# Designing a nanobody against dicarbonyl and L-xylulose reductase

How does a binder grip a surface where charged and polar side chains are interspersed with glycines and alanines? Small residues leave room for close packing and can expose backbone, but polar groups that lose their water need new partners. This is the problem posed by a patch of helices and loops on dicarbonyl and L-xylulose reductase. All structures and outcomes here are computed, and none has been tested in the laboratory.

Target sequence: MWSCWSGVQRAIEMIRGLEHLSYKERPRIGRAVAVALCKAGARVTALSRTAADLESLVRECPGIEPLCLDLADWDATEAAVGAAGPFELLVNNAAVAMLQPFLQVTREAVKRSFDVNFRAVLHVSQIVARQMIAQGLPGAIVNVSSQASQRALRDHAVYCSTKSALDMLSKVMAMELGPHKIRVNTVNPTVVMTDMGRINWSDPQKSAAMINRIPLGKFAEVDDVVNSILFLLSDKSAMTTGSSLMVDGGFLVS

Starting nanobody: QVQLVETGGGLVQTGGSLRLSCKASGRTSDIFIMGWFRQAPGKERDFVAKIGVRNGRTTYADSVKGRFTISRDNASNMVYLLMNNLKPEDTAVYYCAALDWRFVTLSGPGEFTYWGQGTQVTVSS

A model of the two together, with the target as the first chain:
């Protein structure tokens, strides 16, 4: 259990749902991370575009501080995240997945996907990293990526590209921020058994075909991803930076 | 823009005490650290103490540790330096300074962003 965080350590998480139905798992993971951090004793600021989601989250854990914001607005983001800081922990979990066959990829899908999956992460990370350096305290950043950063998927040309870019950005951040005792890592999950994941994989033949390719023989649960994120944020991973942690039961290597 | 105004300087005997005050005004929302520096005649400016405006964490120069206390009142945007057991070598112009997180670089916080005009502290024998 990750109960060693005091009420002094401050965390911010970007909780932004995926706009495509097949990727609704990301809002559930982000919510679960925020609740887990709150229960572990961190002061959590949860950032989302959706006020109702934030209201629901605060009802579940009243200690969570909501920040309702559209990350596409650069100046508003700078002002709001700046005013809410400083932070010692950052989780970048916002993503969109606009799935299109390669020859049908639109200008709008490219712009939107990179604005959310890459640029917003870069911008919020710059703000929070400057705050960490200003305070002179150790920090930790986890970028929630995907196994899709390393594996081609049909209709995922833009999504895969944004996640590959995020993995490389994370390595550069680790290199440059390491002298300030700031660690940066990615978590790269695959299929996660949320309520929607259970519905999508309820066909026994389809489920068996996928599970047969997973060395650990089962789909991941939300808590499997949350526990990996908490580990990478904690002092127990003090020598881990610049890494990408696959949370896929070995799927990527099979 | 942030303005810093120091008050509380003066003449005091060795072993005495003074409390310096610094009021920050203007756009203070991005100020994360406030601190005190001092400059004796013919010498370079030296760090004295700093405090995290939001987390309250303090850092002191070795020469003042145990004798000086920095504190803050965020409701009034005030930072204080309580100087006890003053010595003649503490004689200097004392400057309040503030650090805006937006100007931090990979080389660290660097120099503080805003500076007051200073207040004279003179410790007589």
């Amino acid at each position: 259990m990750w109960s060693c965080w005091s009420g002094v350590q401050r965390a911010i998480e970007m909780i932004r749902g995926l706009e495509h139905l097949s990727y609704k798992e990301r809002p559930r993971i982000g919510r679960a991370v925020a609740v887990a951090l709150c229960k572990a004793g961190a002061r959590v600021t949860a950032l989302s575009r959706t006020a109702a989601d934030l209201e629901s989250l605060v009802r579940e854990c009243p200690g969570i501080e909501p920040l309702c914001l559209d990350l596409a607005d650069w100046d508003a983001t700078e002002a709001a995240v700046g005013a809410a800081g400083p932070f010692e922990l950052l989780v970048n979990n916002a993503a969109v997945a606009m799935l299109q066959p390669f020859l049908q990829v639109t200008r709008e899908a490219v712009k939107r996907s990179f604005d959310v999956n890459f640029r917003a992460v870069l911008h919020v990370s710059q703000i929070v990293a400057r705050q960490m350096i200003a305070q002179g305290l150790p920090g930790a950043i986890v970028n929630v990526s995907s196994q899709a950063s390393q594996r081609a998927l049909r209709d995922h040309a833009v999504y895969c590209s944004t996640k590959s870019a995020l993995d490389m950005l994370s390595k550069v951040m680790a290199m440059e921020l390491g002298p300030h005792k700031i660690r940066v890592n990615t978590v790269n999950p695959t299929v996660v058994m949320t309520d929607m994941g259970r519905i999508n994989w309820s066909d026994p033949q389809k489920s068996a075909a996928m599970i047969n390719r997973i060395p650990l023989g089962k789909f991941a649960e939300v808590d499997d991803v949350v526990n990996s994120i908490l580990f990478l944020l904690s002092d127990k991973s003090a020598m881990t930076t610049g890494s990408s942690l696959m949370v896929d039961g070995g799927f990527l290597v099979s | 823009q942030v303005q810093l105004v120091e008050t509380g300087g003066g003449l005091v005997q060795t072993g005495g005490s003074l409390r310096l005050s610094c009021k920050a005004s203007g756009r203070t929302s991005d100020i994360f650290i406030m601190g005190w520096f001092r400059q004796a005649p013919g010498k370079e400016r030296d760090f004295v103490a700093k405090i995290g405006v939001r987390n309250g964490r303090t850092t002191y120069a070795d020469s003042v540790k145990g004798r000086f206390t920095i504190s803050r009142d965020n409701a009034s945007n005030m930072v204080y330096l309580l100087m006890n057991n003053l010595k003649p070598e503490d004689t200097a112009v004392y400057y309040c300074a503030a650090l805006d997180w937006r100007f931090v670089t990979l080389s660290g916080p660097g120099e503080f962003t805003y500076w007051g005009q200073g207040t004279q502290v003179t410790v007589s024998s």

Numbering runs sequentially along each chain, with no antibody scheme. Mutations are always in the binder, and each variant is built on and compared with the template, the best design so far.

## R54I/N55S/L99R/R102E

R54I/N55S/L99R/R102E ranks far lower than the starting design. In the template, binder R54 hydrogen bonds to the backbone of target A83 and G85, which an isoleucine side chain cannot do. L99R puts a charge where leucine meets target A134, while positions 55 and 102 make only marginal contact. The variant cannot be placed reliably, so these explanations remain inferences.

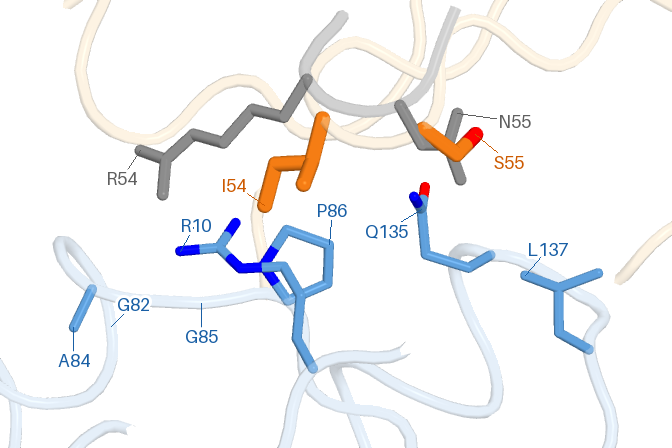
R54I and N55S overlaid on the template's pose near target G85, P86 and Q135, with old side chains gray, new ones orange and target residues blue. Each close-up shows one of several predicted models, with close polar atoms joined by dashes; a bond that most other predictions lack is treated as absent in the text.

## I33V/L106G/G108S/P109K

With I33V/L106G/G108S/P109K, predicted binding is essentially unchanged, and the template stays. Binder V33 only grazes target Q135, and positions 108 and 109 lose their faint contacts. G106 gives up packing against target E176 but keeps the backbone hydrogen bond to H180, which needs no side chain. A new bond from the binder's F32 backbone to Q135 may offset these losses.

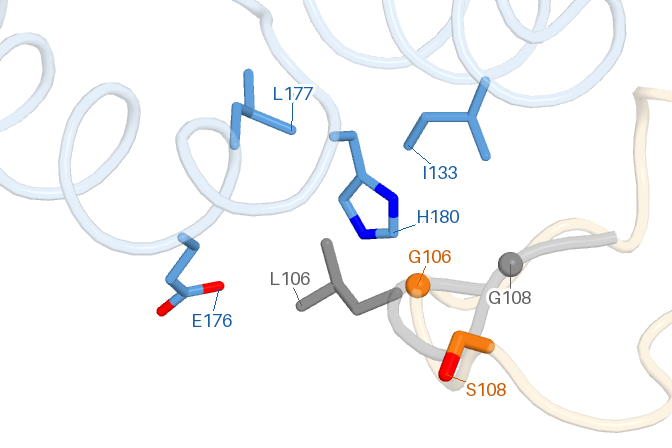
L106G and G108S beside target I133, E176 and H180.

## F32H

F32H ranks better and becomes the template. In CDR1, histidine lies against the same target residues as phenylalanine: G85, P86 and Q131. The contacts therefore do not explain the gain, though a smaller side chain may fit this partly polar spot more easily.

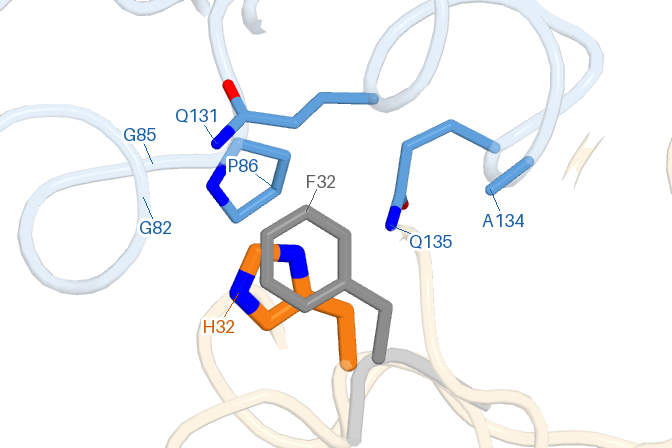
F32H beside target G85, P86 and Q131.

## H32L/I33V/G108S

H32L/I33V/G108S is expected to be a stronger binder, and all three mutations carry forward. Binder L32 keeps target P86 and Q131, leaves G85, and adds packing and a backbone hydrogen bond with Q135. V33 touches the target only lightly, and S108 has no steady contact.

Binder R54 also shifts, exchanging backbone bonds with target A83 and A84 for one with G82 and escaping the like charge of R10. Better seating of both loops may explain the gain, but no single mutation can be credited.

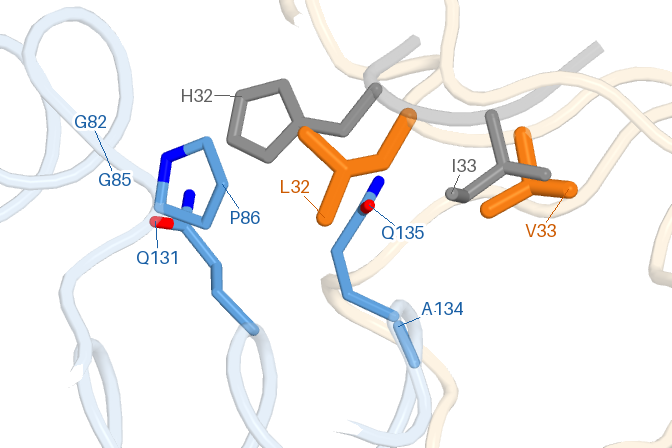
H32L and I33V near target P86, Q131 and Q135.

## L99I/W101L/R102Y

Predicted binding is sharply reduced by L99I/W101L/R102Y, and no dependable pose emerges. The template's W101, in CDR3, spans target G82, I127, R130 and Q131. Leucine offers much less surface than that broad indole ring, making it a plausible cause. However, the changes at binder 99, against target A134, and 102, at the edge of the site, may contribute.

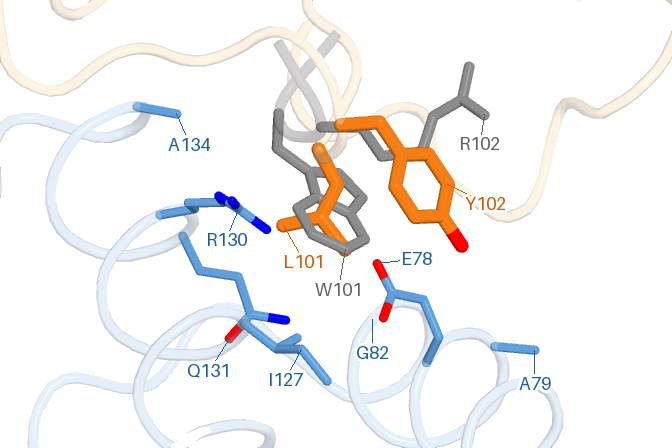
W101L and R102Y near target E78, G82, I127 and R130.

## R54H

R54H alone ranks far worse. Arginine in CDR2 hydrogen bonds to the backbone of target G82 and G85 and rests against A83 and P86, whereas histidine keeps only the P86 contact. A target helix ends here, and helix ends typically offer free carbonyl oxygens. Arginine's reach and multiple donors probably serve them as a short ring cannot.

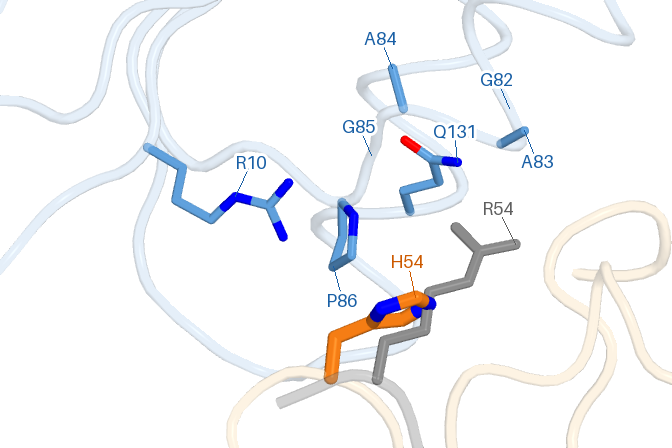
R54H beside target G82, A83, G85 and P86.

## R57H/L99I/P109R/E111N

R57H/L99I/P109R/E111N ranks higher and is adopted as the template. Binder H57 and I99 preserve their predecessors' contacts with target L137 and A134. R109 loses proline's contact with target H180, and N111 brushes I133.

Elsewhere, binder W101 gains target E78 and L106 regains its backbone bond to H180, while a few packing contacts disappear. This mixed exchange singles out no cause. It does show that L99I can be tolerated, which points to W101L or R102Y in the earlier variant.

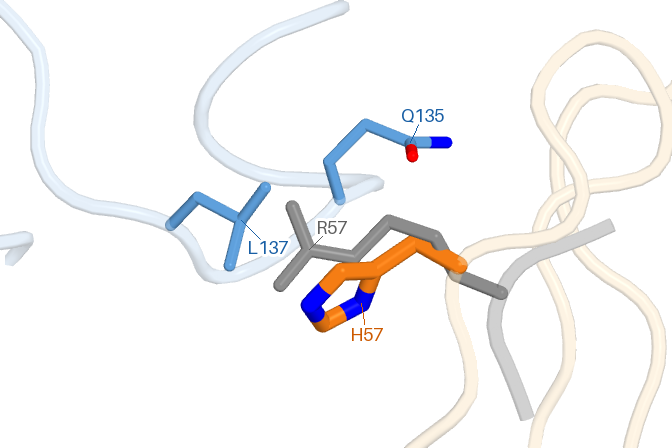
R57H next to target Q135 and L137.

## L32F/V33A/T105S

L32F/V33A/T105S is expected to be a much weaker binder, with no trustworthy placement. It restores a bulky ring where binder L32 meets target P86 and Q131, trims V33, which now rests on Q135, and alters a marginal contact with I133. Phenylalanine was accommodated in the starting design, so any harm it does here probably depends on its neighbours.

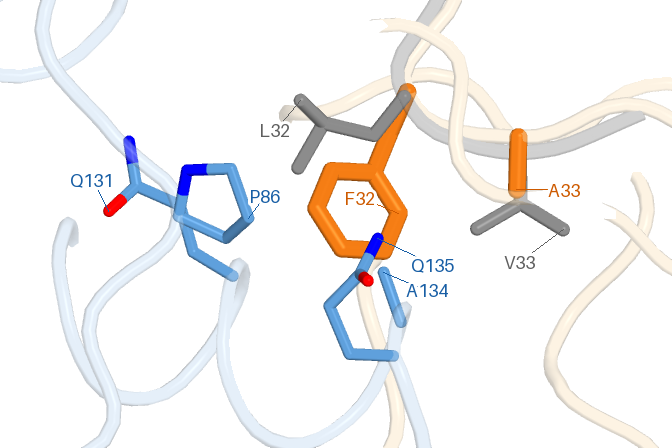
L32F and V33A superimposed on the template's pose, near target P86, Q131 and Q135.

## V33L/V104I/L106N/N111R

V33L/V104I/L106N/N111R falls far down the ranking, and its position on the target is uncertain. Two binder valines grow, one against target Q135 and the other against R130 and I133. A polar residue replaces the leucine beside target E176, and a long cation arrives near I133. Crowding is possible, but the four effects cannot be separated.

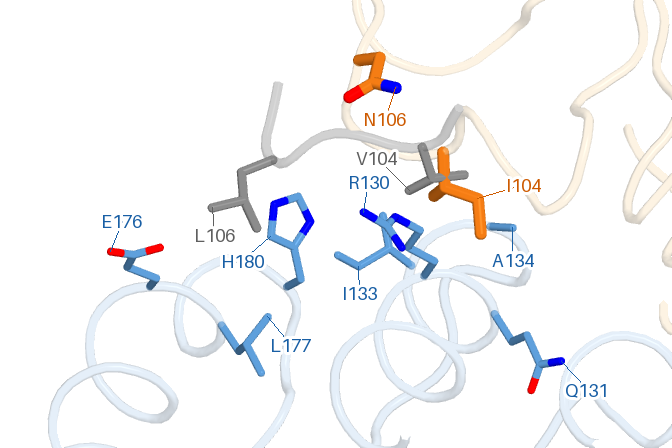
V104I and L106N overlaid on the template's pose, beside target R130, I133, E176 and H180.

## L32G/G52K/N111D

For L32G/G52K/N111D, predicted binding is greatly reduced and the pose is unresolved. Glycine removes the binder side chain that covers target P86 and Q131. Lysine adds bulk and charge near target Q135, where there may be little room, and aspartate adds charge near the nonpolar I133. Any of these could matter.

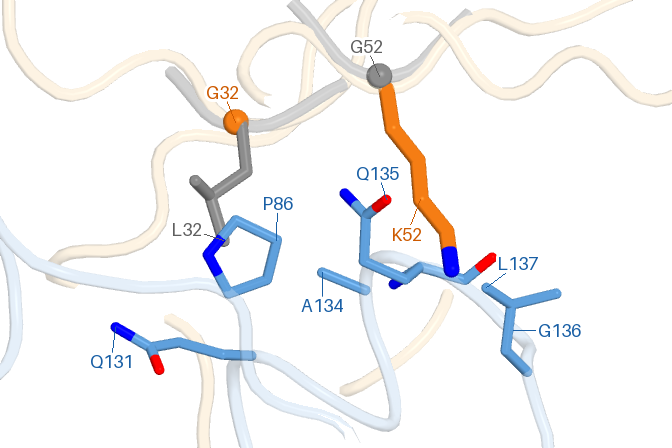
L32G and G52K laid onto the template's pose, near target P86, Q131 and Q135.

## N55Y/H57F/W101T

N55Y/H57F/W101T ranks much worse and has no well-defined pose. In the template, binder N55 hydrogen bonds to target Q135, H57 leans on L137, and W101 covers E78, G82, I127 and R130. Threonine cannot span that area. This agrees with a need for tryptophan, although the two new CDR2 rings could also interfere.

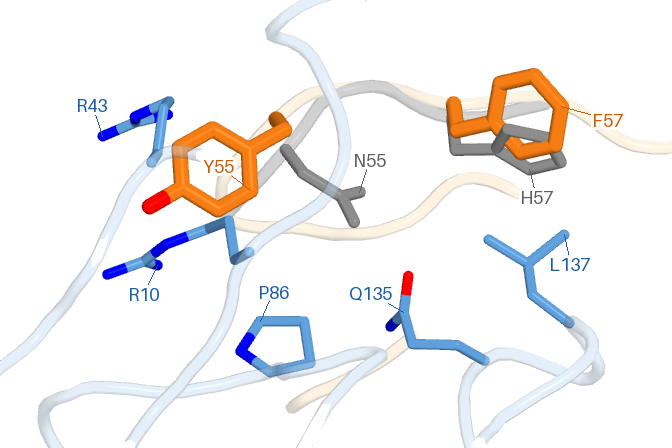
N55Y and H57F superimposed on the template's pose, beside target Q135 and L137.

## V104L

V104L by itself ranks far lower, and the complex can no longer be modelled reliably. Binder V104 nestles against target R130 and I133. Leucine adds just one carbon but moves the branch outward, which suggests a tight space or a loop shape dependent on valine. A size limit would also fit the earlier variant containing V104I.

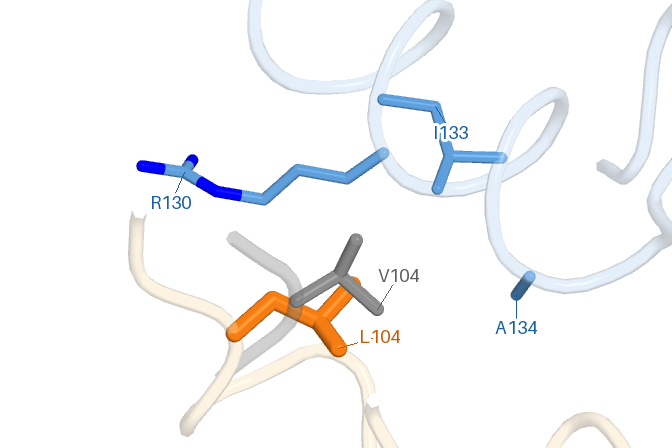
V104L overlaid on the template's pose, against target R130, I133 and A134.

## K50D/R54W/H57W

A much weaker binder is expected from K50D/R54W/H57W, which finds no convincing placement. Tryptophan is unlikely to reproduce binder R54's bonds to the target G82 and G85 backbone, and R54H has already shown this position's sensitivity. The charge reversal near target A134 to G136 and the larger ring at L137 may add to the cost.

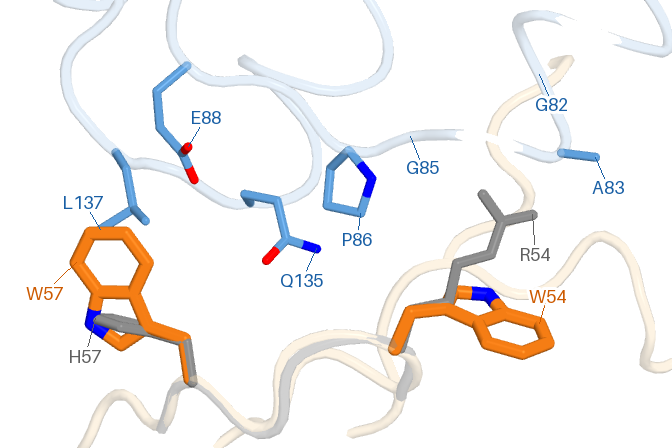
R54W and H57W laid onto the template's pose, near target G82, G85, P86 and L137.

## V33G/H57R/L106P/R109Q

V33G/H57R/L106P/R109Q ranks far below the template, without a reliable pose. Glycine removes the binder's V33 packing against target Q135. Proline lacks an amide hydrogen and restricts the backbone, so it may disturb the bond from binder 106 to target H180. Arginine at 57 appears in earlier templates and R109 has no steady contact, making those two changes less obvious suspects.

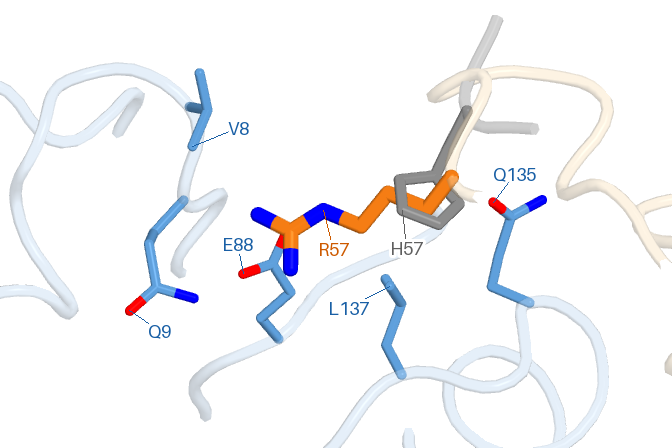
H57R near target E88, Q135 and L137.

## I99V/V104S/T105S/S107T

Predicted binding drops steeply with I99V/V104S/T105S/S107T, and the pose is in doubt. Binder positions 105 and 107 only skim the target, but 99 and 104 supply nonpolar contact with A134, R130 and I133. Shrinking both, and making 104 polar, plausibly leaves this helix poorly covered.

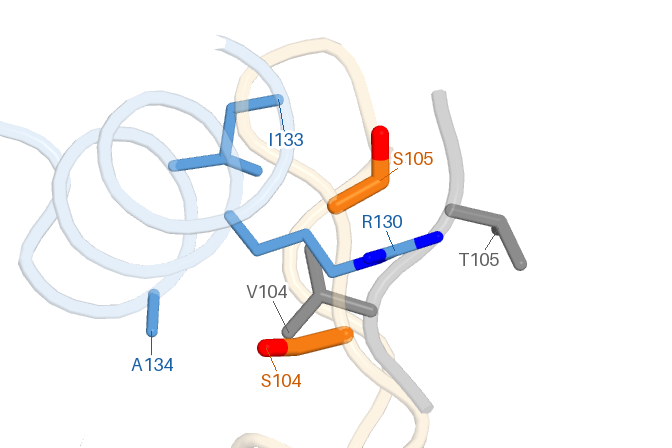
V104S and T105S superimposed on the template's pose, beside target R130, I133 and A134.

## L106Y

L106Y leaves predicted binding about the same, so leucine is retained. Binder Y106 lies against target I133, E176 and H180 and hydrogen bonds to E176, but the backbone bond to H180 is lost. The gains and the loss may cancel: more contacts need not mean a better design.

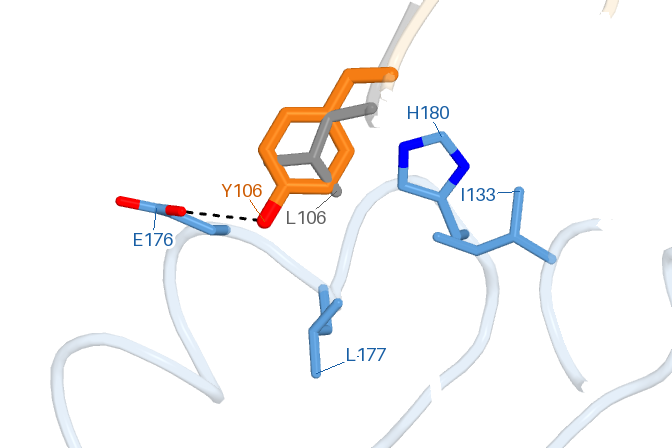
L106Y among target I133, E176 and H180.

## What the target asks of a binder

The best design comes from the R57H/L99I/P109R/E111N variant and also carries F32L, I33V and G108S relative to the start. It ranks far higher than the starting nanobody, and its interface is predicted with confidence.

Final sequence: QVQLVETGGGLVQTGGSLRLSCKASGRTSDILVMGWFRQAPGKERDFVAKIGVRNGHTTYADSVKGRFTISRDNASNMVYLLMNNLKPEDTAVYYCAAIDWRFVTLSSRGNFTYWGQGTQVTVSS

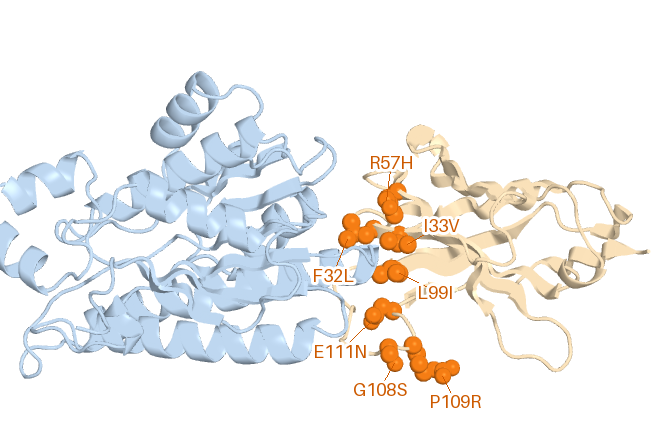
The final complex, with the target pale blue, the binder pale orange and side chains that differ from the start as orange spheres.

The predictions most clearly favor two binder residues, each tested by a single mutation: R54, a long donor reaching the target backbone at G82 and G85, and V104, a compact nonpolar group against R130 and I133. They also favor the broad ring of W101 across target E78, G82, I127 and R130, though it was only replaced alongside other mutations.

Around these, the favored design uses aliphatic side chains: L32 at target P86 and Q131, V33 at Q135, and I99 at A134. Binder N55 hydrogen bonds to target Q135, and H57 covers L137. Position 106, beside target E176 and H180, accepts leucine or tyrosine.

The predictions argue against replacing R54 or enlarging V104. Less certainly, they discourage shrinking W101, making 104 polar, or stripping the side chains from 32 and 33.